What a hydrolase loop asks of an antibody

A lone lysine gives this binding site its character: it is the only lysine in the patch, and it sits among polar loops beside a greasier helical stretch. The target is the acyl-CoA thioester hydrolase YbgC from Pseudomonadota, and the binder is an antibody Fv. Everything described here, structures and outcomes alike, is what a structure prediction model expects, not a measurement, and real binding may differ.

Target sequence: MTNTAHIANAHHQWQVRVYWEDTDAGGIVFYANYLKFFERARTEWLRTLGLQQAHMQQALGGMFVVSDTSVRYHRPSRLDDALQIYTELVVCGKATLTLKQSAWLDTDLVSEARIRIGWVNSHTLKPTRLPSALLDTLVNAPRT

Starting binder, heavy then light chain: VH: EVQLQQSGTVLARPGTSVKMSCKASGYTLKDYATHWVKQRPGQGLEWIGSIVPMFGMLNYKQKFKGKAKLTAVTSASTAYMEVNSLTNEDSAVYYCTRTTEYNVIAYWGQGTLVTVSA VL: DIQMTQTTSSLSASLGDRVTIGCRASQDIDEELNWYQQKPDGAVRLLIYYVNSLQSGVPSRFSGSGSGTHFSLTISNLEQEDIGTYFCHQNDDEESTFGSGTKLEIK

Predicted complex (target, then binder):
Amino acid sequence: MTNTAHIANAHHQWQVRVYWEDTDAGGIVFYANYLKFFERARTEWLRTLGLQQAHMQQALGGMFVVSDTSVRYHRPSRLDDALQIYTELVVCGKATLTLKQSAWLDTDLVSEARIRIGWVNSHTLKPTRLPSALLDTLVNAPRT
Amino acid sequence: EVQLQQSGTVLARPGTSVKMSCKASGYTLKDYATHWVKQRPGQGLEWIGSIVPMFGMLNYKQKFKGKAKLTAVTSASTAYMEVNSLTNEDSAVYYCTRTTEYNVIAYWGQGTLVTVSA
Amino acid sequence: DIQMTQTTSSLSASLGDRVTIGCRASQDIDEELNWYQQKPDGAVRLLIYYVNSLQSGVPSRFSGSGSGTHFSLTISNLEQEDIGTYFCHQNDDEESTFGSGTKLEIK
Repeated sequence: MTNTAHIANAHHQWQVRVYWEDTDAGGIVFYANYLKFFERARTEWLRTLGLQQAHMQQALGGMFVVSDTSVRYHRPSRLDDALQIYTELVVCGKATLTLKQSAWLDTDLVSEARIRIGWVNSHTLKPTRLPSALLDTLVNAPRT
Repeated sequence: EVQLQQSGTVLARPGTSVKMSCKASGYTLKDYATHWVKQRPGQGLEWIGSIVPMFGMLNYKQKFKGKAKLTAVTSASTAYMEVNSLTNEDSAVYYCTRTTEYNVIAYWGQGTLVTVSA
Repeated sequence: DIQMTQTTSSLSASLGDRVTIGCRASQDIDEELNWYQQKPDGAVRLLIYYVNSLQSGVPSRFSGSGSGTHFSLTISNLEQEDIGTYFCHQNDDEESTFGSGTKLEIK
């Protein structure tokens, strides 16, 4: 597996080490834990933009919530593997973002995902419009 | 306890500027939105704009763009509003306010009275 | 711009009465509607946020209802301390708007 559009267009790269708690009885990462790896990578990407969830809630009354996830699994990963997680913003709407994320072991694609997150009012949990400043920050986010 | 302490009454002449302050205590100014609200004598409340220091965010009602300038000095826990080119229409009480974690205006200062007369 | 209309500018009622104050938005604002009380001395406090959520420290005789473009604030069992002017408020990303206010007097 060679570098793909995932790497060439990524905004952020984050390493996740597989720990014992991430694996199942078969000695491989339990498929659902890739969602956690992708979430950690998204959180760290937003942190590089100055967009921490707790701070956004406190100052803006909003937060990002996942509304849709599709994941494809290409090969397993195991204890002590160092996964490289790439994150790319594909679509930036008024109230939603669509991200592509991929997990790599060296040059091998392990898993890839398409994730839609929505900006919601932290009280009602209903979708609401992204503040213009956040939208500007996201659309102008640098690539790797 | 959240408190917003505003600067005192200002008597100003037309064409000048006034800069009023809003000292925050009981919370970290940087972490919350600060809103400013105008009330002319005998009239209702009018939103001017907001500042969120943590994200460098400024929003103004259209009629106040270029008229009002919002700033914050987080090290001094103080938000400021400057109103320029004063006219009689600017004679009002001006409130600074803070939002809750739900982005709702909830905490109000006591107001600063500005009177513009020749 | 979203306009917030309170057609009743003043209202007179007796102690113990049930009072309802209306507010209309010029367009659908979903549930982003708040209510404020301004006392005669000028002090302002939040009563109700997001249509019907009661702010901490506000008596339960205050309640809100509505959706879309039509909203109301109800005060049950009116008390002397309820004298003041009541404002509805909508919060938008770029611009928020207060209603014109309804002055409540007690006979």

Residues are counted sequentially along each chain, and H: and L: mark the binder's heavy and light chains; residues without a prefix are the target's. The lysine is Lys126. In the starting model, L:Asp30 and L:Glu31 formed salt bridges with it, L:Tyr50 held Asn121, His123 and Thr124, and H:Phe55 lay against Leu51, His55, Met56, Ala59 and Leu60. Each round tried one or two edits on the current lead.

Round 1 made one edit, H:Tyr32Asn, in the first heavy-chain loop. The variant binds the target about as well as the current lead, probably, and the lead stayed as it was. Tyrosine had rested against Gln58; asparagine did too and added a hydrogen bond, while H:Asp31 lost its own bond to Gln58. One polar contact seems to have stood in for another.

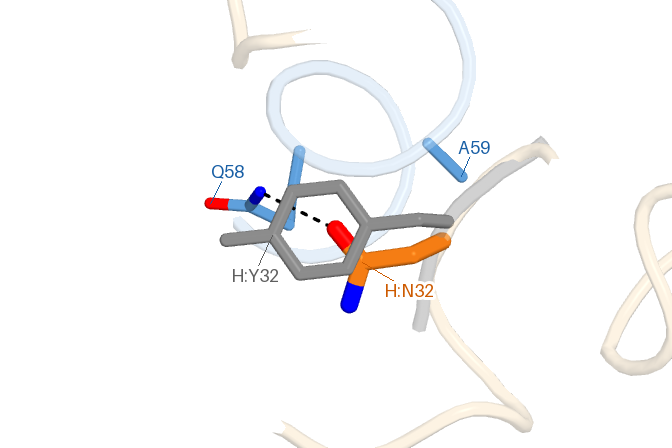
Close-up of H:Tyr32Asn, with the old side chain in gray, the new one in orange and target residues Gln58 and Ala59 in blue. Only one of the repeated predictions is pictured each time, with dashes for its possible hydrogen bonds; the description keeps to bonds found in a majority of the models.

Round 2 paired H:Tyr32Thr with L:Tyr50Leu, the latter in the second light-chain loop. This variant was predicted to associate less readily than the current lead, so neither edit was kept. Threonine hardly reached Gln58. Leucine still met His123 but lost the hydrogen bond to Asn121 and the contact with Thr124, perhaps because its side chain cannot hydrogen-bond. The pair leaves the blame unsettled.

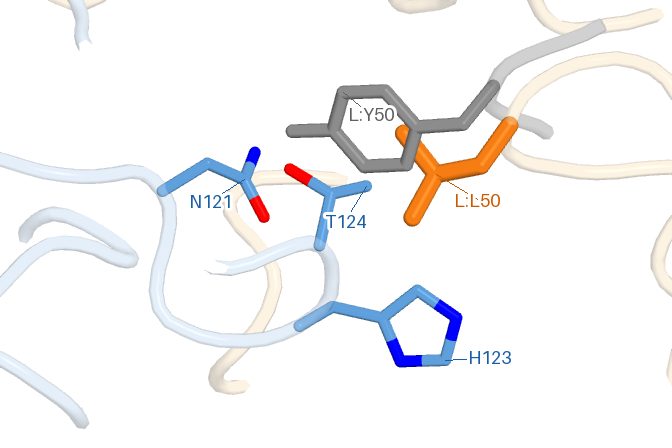
Close-up of L:Tyr50Leu near target residues Asn121, His123 and Thr124.

Round 3 combined H:Asp31Gly, in the first heavy loop, with H:Asn103Met, in the third. Predicted binding trailed that of the current lead, which was retained. Glycine, with no side chain, reached Gln58 through a backbone hydrogen bond instead, and methionine touched Leu60 just as asparagine had. Elsewhere, H:Phe55 lost Leu51 and L:Ser53 lost its hydrogen bond to His123. These shifts don't show which edit mattered.

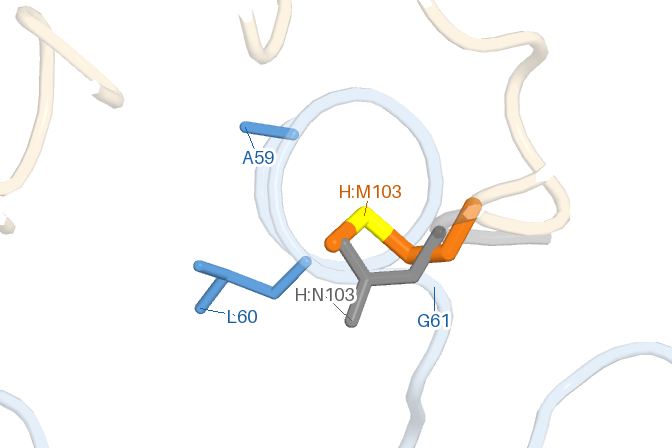
Close-up of H:Asn103Met near target residues Ala59, Leu60 and Gly61.

Round 4 brought H:Ala33Val and H:Glu101Tyr, in the first and third heavy loops. Together they made what is probably a much worse binder, and both were dropped. The original residues were only marginal neighbors of the target, alanine by Ala59 and glutamate by Gln57, Gln58, Gly61 and Ser122. The model could not place the replacements with confidence. Both are bulkier, so crowding is possible, but there are no reliable contacts to confirm it.

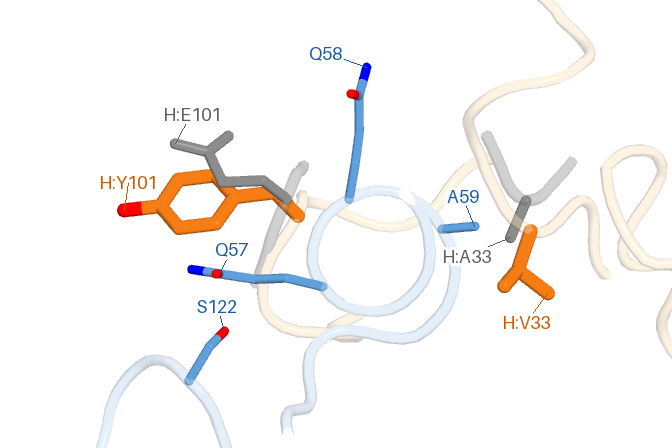
Close-up of H:Glu101Tyr and H:Ala33Val near target residues Gln57, Gln58, Ala59 and Ser122.

Round 5 changed two light-chain loops with L:Glu32Tyr and L:Ser53Asn. With both in place, binding was predicted to be stronger than for the current lead, and the pair was carried forward. Glutamate had sat loosely near Asn121 and Thr128; tyrosine lay against Asn121 and hydrogen-bonded to Thr124. L:Asn53 kept serine's hydrogen bond to His123. The larger aromatic side chain may have helped by offering more contact surface, though the edits were not separated.

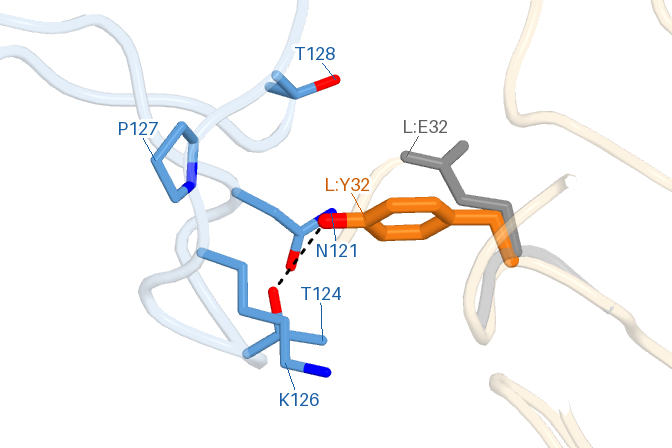
Close-up of L:Glu32Tyr near target residues Asn121, Thr124, Lys126, Pro127 and Thr128.

Round 6 joined H:Leu29Phe, in the first heavy loop, to H:Met54Ile, in the second. In this binder the pair boosts binding, according to the prediction, and both edits joined the lead. Position 29 had no steady target contact before or after, and isoleucine kept methionine's place against His55. H:Val52 gained Ala59 and H:Tyr102 regained Ser122, while H:Asp31 let go of Gln58. Those mixed changes don't clearly explain the gain.

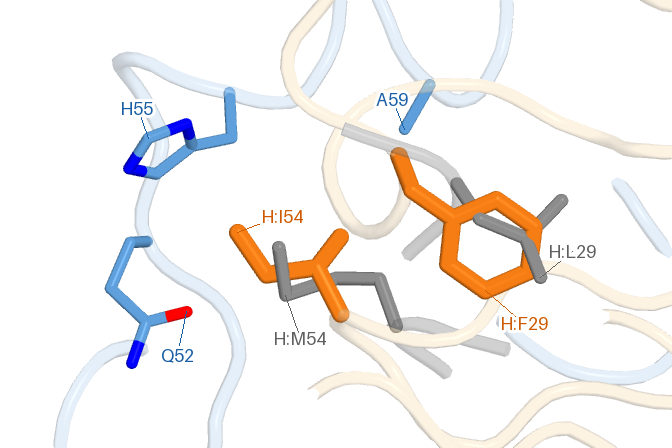
Close-up of H:Met54Ile and H:Leu29Phe near target residues Gln52, His55 and Ala59.

Round 7 tried H:Phe55Thr and H:Leu58Gln, both in the second heavy loop. The variant binds the target far worse, probably, and the lead was unchanged. Phenylalanine had covered Leu51, His55, Met56, Ala59 and Leu60; threonine came only loosely near Gly50. Position 58 went from a faint contact with Ala133 to none. A small, polar threonine likely cannot cover that greasy surface, although the second edit clouds the comparison.

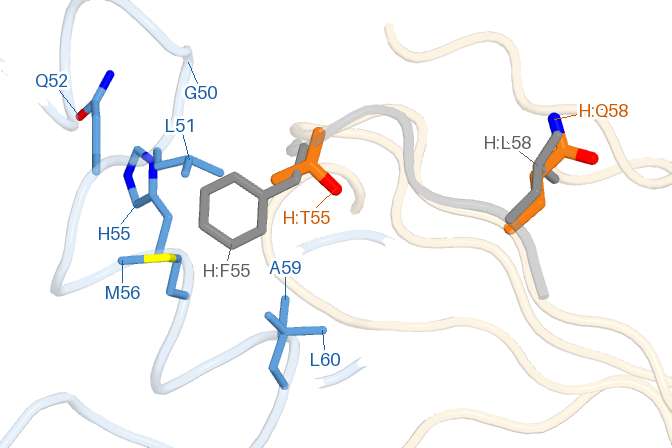
Close-up of H:Phe55Thr and H:Leu58Gln near target residues Gly50, Leu51, Gln52, His55, Met56, Ala59 and Leu60.

Round 8 tested H:Phe55Asn by itself. This variant was expected to associate less readily than the current lead, and the edit was set aside. Asparagine kept only a light touch on Gly50 and Leu51. The hydrogen bonds from H:Tyr32 to Gln58 and from L:Asn53 to His123 disappeared too. With no second edit, the predicted loss belongs to this swap, plausibly because a polar side chain replaced a large hydrophobic one.

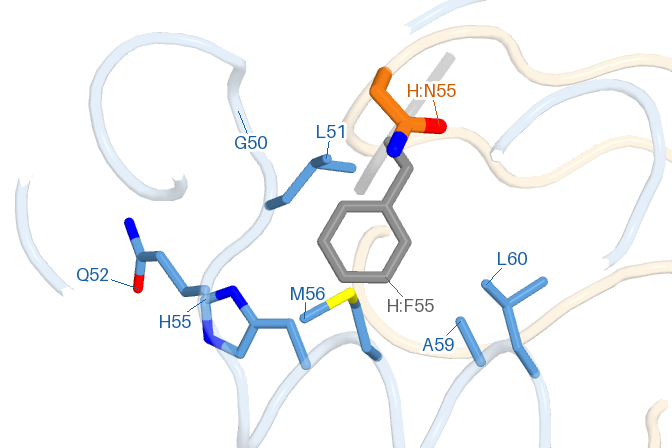
Close-up of H:Phe55Asn near target residues Gly50, Leu51, Gln52, His55, Met56, Ala59 and Leu60.

Round 9 matched H:Ala33Pro with L:Tyr50Met. Predicted binding trailed that of the current lead, which stood. Proline gained contact with Ala59. Methionine stayed against His123 but gave up both the hydrogen bond and the packing at Asn121, a loss that fits its less polar side chain. H:Met57 also lost Leu60, so the two edits cannot be told apart.

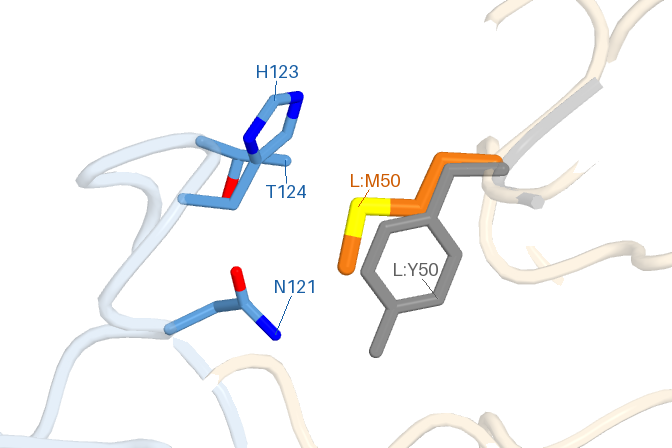
Close-up of L:Tyr50Met near target residues Asn121, His123 and Thr124.

Round 10 returned to H:Phe55Asn, now alongside H:Tyr102His in the third heavy loop. The result is probably a worse binder, and neither edit was adopted. Asparagine again left most of the greasy patch uncovered. Histidine kept tyrosine's contacts with Ser122 and His123 and added a hydrogen bond to Ser122. Since H:Phe55Asn alone was already predicted to weaken binding, the effect of histidine remains open.

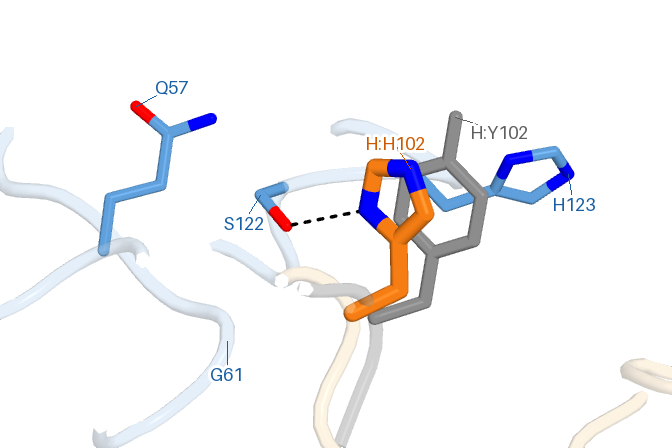
Close-up of H:Tyr102His near target residues Gln57, Gly61, Ser122 and His123.

Round 11 made the single edit H:Asn103Pro. With it in place, binding was predicted to be about the same as for the current lead, which was kept. Proline sat more firmly against Leu60 and Gly61 than asparagine had. H:Tyr102 gained a backbone hydrogen bond to Asn121 but lost Ser122, and L:Asn53 lost its bond to His123. Gains and losses may simply have offset each other.

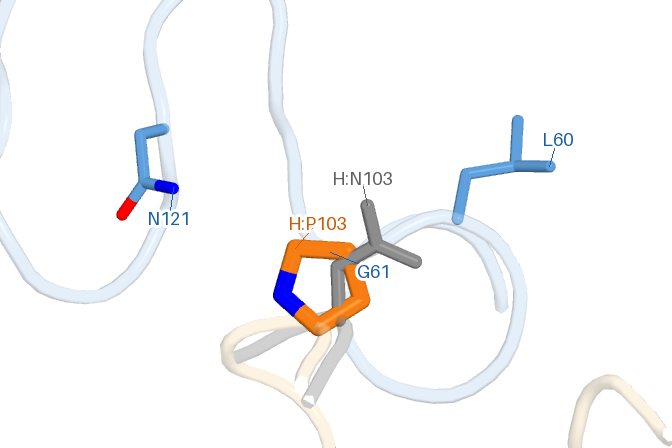
Close-up of H:Asn103Pro near target residues Leu60, Gly61 and Asn121.

Round 12 made the single edit L:Asn91Phe, in the third light-chain loop. It boosts binding in this binder, the model predicted, and it was carried forward. Neither side chain made steady contact with the target. L:Tyr50 gained Thr124 while L:Asn53 lost its hydrogen bond to His123. Any benefit would have to be indirect, and the contacts don't reveal how it arises.

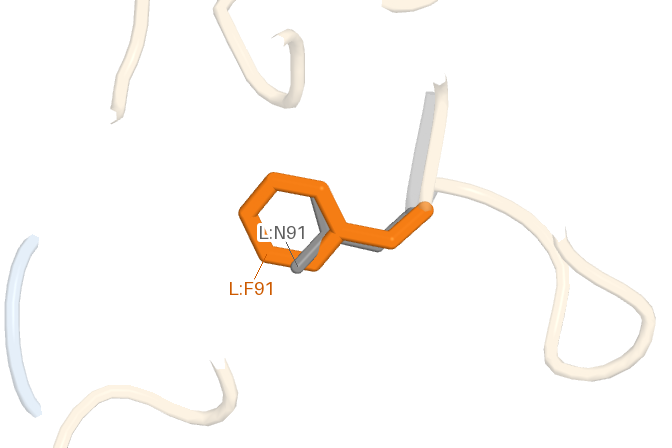
Close-up of L:Asn91Phe, where no target residue lies close enough to be drawn.

Round 13 tested L:Tyr50Ala alone. The variant binds far worse, probably, and tyrosine remained in the lead. It had hydrogen-bonded to Asn121 and lain against His123 and Thr124; alanine made no steady contact at all. The likely reason is that alanine has neither the ring nor the hydroxyl.

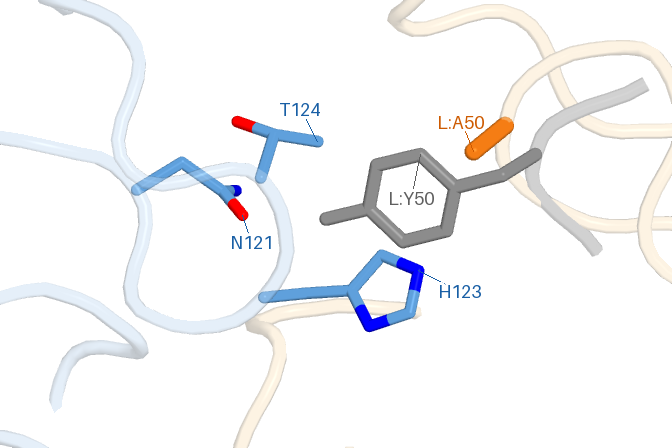
Close-up of L:Tyr50Ala near target residues Asn121, His123 and Thr124.

Round 14 coupled H:Asn103Val with L:Tyr32Asn. The variant was predicted to associate far less readily than the current lead, so both were rejected. Valine rested on Leu60 and Gly61, much as proline had in round 11. Asparagine, smaller and without a ring, lost tyrosine's contact with Thr124 and only skirted Asn121. Backbone hydrogen bonds from H:Asp31 to Ala59 and from H:Glu101 to Ser122 also vanished, so the cause stays mixed.

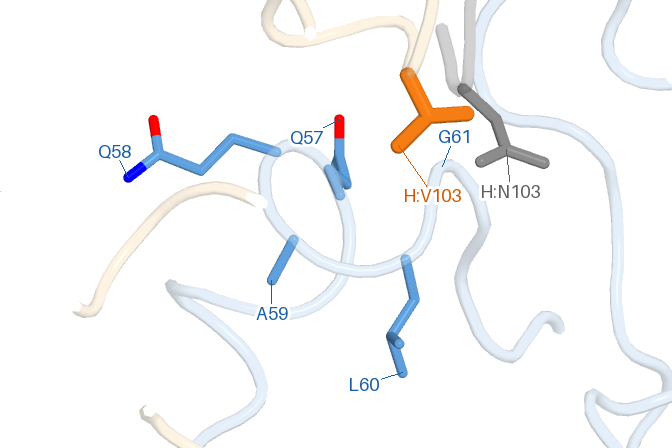
Close-up of H:Asn103Val near target residues Gln57, Gln58, Ala59, Leu60 and Gly61.

Round 15 replaced two light-chain tyrosines, with L:Tyr32Glu and L:Tyr50Lys. Predicted binding trailed the current lead by a wide margin, and both tyrosines stayed. They had contacted Thr124, with L:Tyr50 also holding Asn121 and His123. Neither charged replacement could be placed reliably. Losing two aromatic rings probably hurt, but the share due to each is unknown.

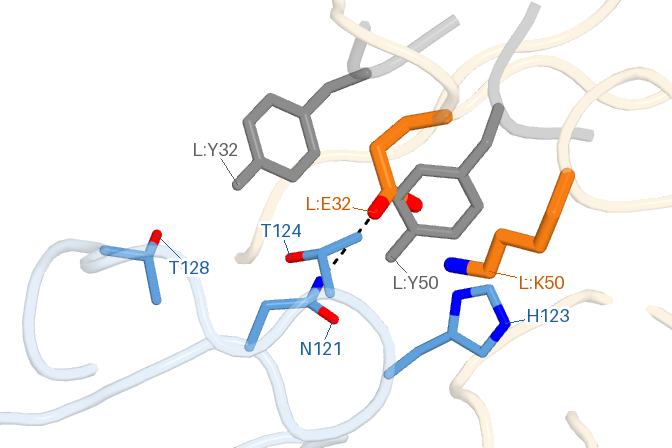
Close-up of L:Tyr50Lys and L:Tyr32Glu near target residues Asn121, His123, Thr124 and Thr128.

Round 16 put L:Glu31Tyr in the first light loop and L:Glu94Ser in the third. This is probably a much worse binder, and the lead did not change. L:Glu31 had touched Thr124 and paired with Lys126; neutral tyrosine cannot form that salt bridge and made no steady contact. L:Ser94 kept a hydrogen bond to Ser132 but lost the one to its backbone, along with contact to Pro131. The two losses cannot be weighed separately.

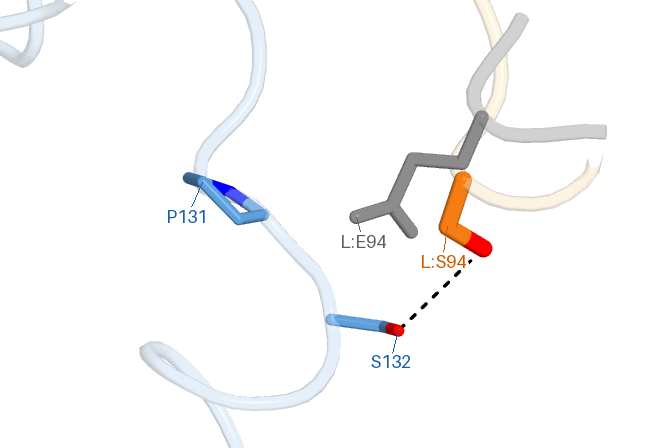
Close-up of L:Glu94Ser near target residues Pro131 and Ser132.

The overall best was therefore the lead from round 12, carrying H:Leu29Phe, H:Met54Ile, L:Glu32Tyr, L:Ser53Asn and L:Asn91Phe. It is predicted to bind far better than the starting design.

Final binder, heavy then light chain: VH: EVQLQQSGTVLARPGTSVKMSCKASGYTFKDYATHWVKQRPGQGLEWIGSIVPIFGMLNYKQKFKGKAKLTAVTSASTAYMEVNSLTNEDSAVYYCTRTTEYNVIAYWGQGTLVTVSA VL: DIQMTQTTSSLSASLGDRVTIGCRASQDIDEYLNWYQQKPDGAVRLLIYYVNNLQSGVPSRFSGSGSGTHFSLTISNLEQEDIGTYFCHQFDDEESTFGSGTKLEIK

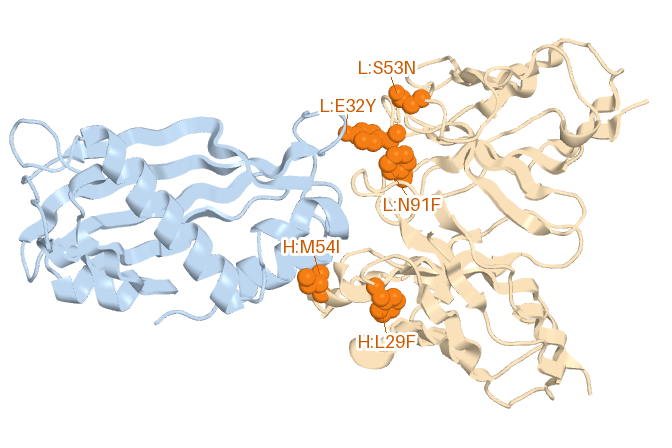
The whole final complex, with the target in pale blue, the binder in pale orange and the side chains that differ from the start as orange spheres.

What does this target want from a binder? The predictions favor a large hydrophobic side chain at H:55, where phenylalanine covers the patch from Leu51 to Leu60; small polar residues there should be avoided. They favor tyrosine at L:50, which combines ring contact with a hydrogen bond to Asn121. Alanine alone was costly, and leucine, methionine and lysine appeared only in weaker pairs. Tyrosine also looks preferable at L:32, beside Thr124, though every test there came with another edit.

Near Lys126, acidic side chains make chemical sense. Keeping L:Glu31 is the cautious choice, as is keeping L:Glu94 by Ser132, but those two were only changed together, and L:Asp30 was never tested. H:33 is best left as alanine for now, since valine and proline both came in losing pairs. H:32 and H:103 look more forgiving: asparagine and proline, respectively, were roughly neutral alone. Finally, L:Asn91Phe is a reminder that a position without direct target contact can still matter in the predictions.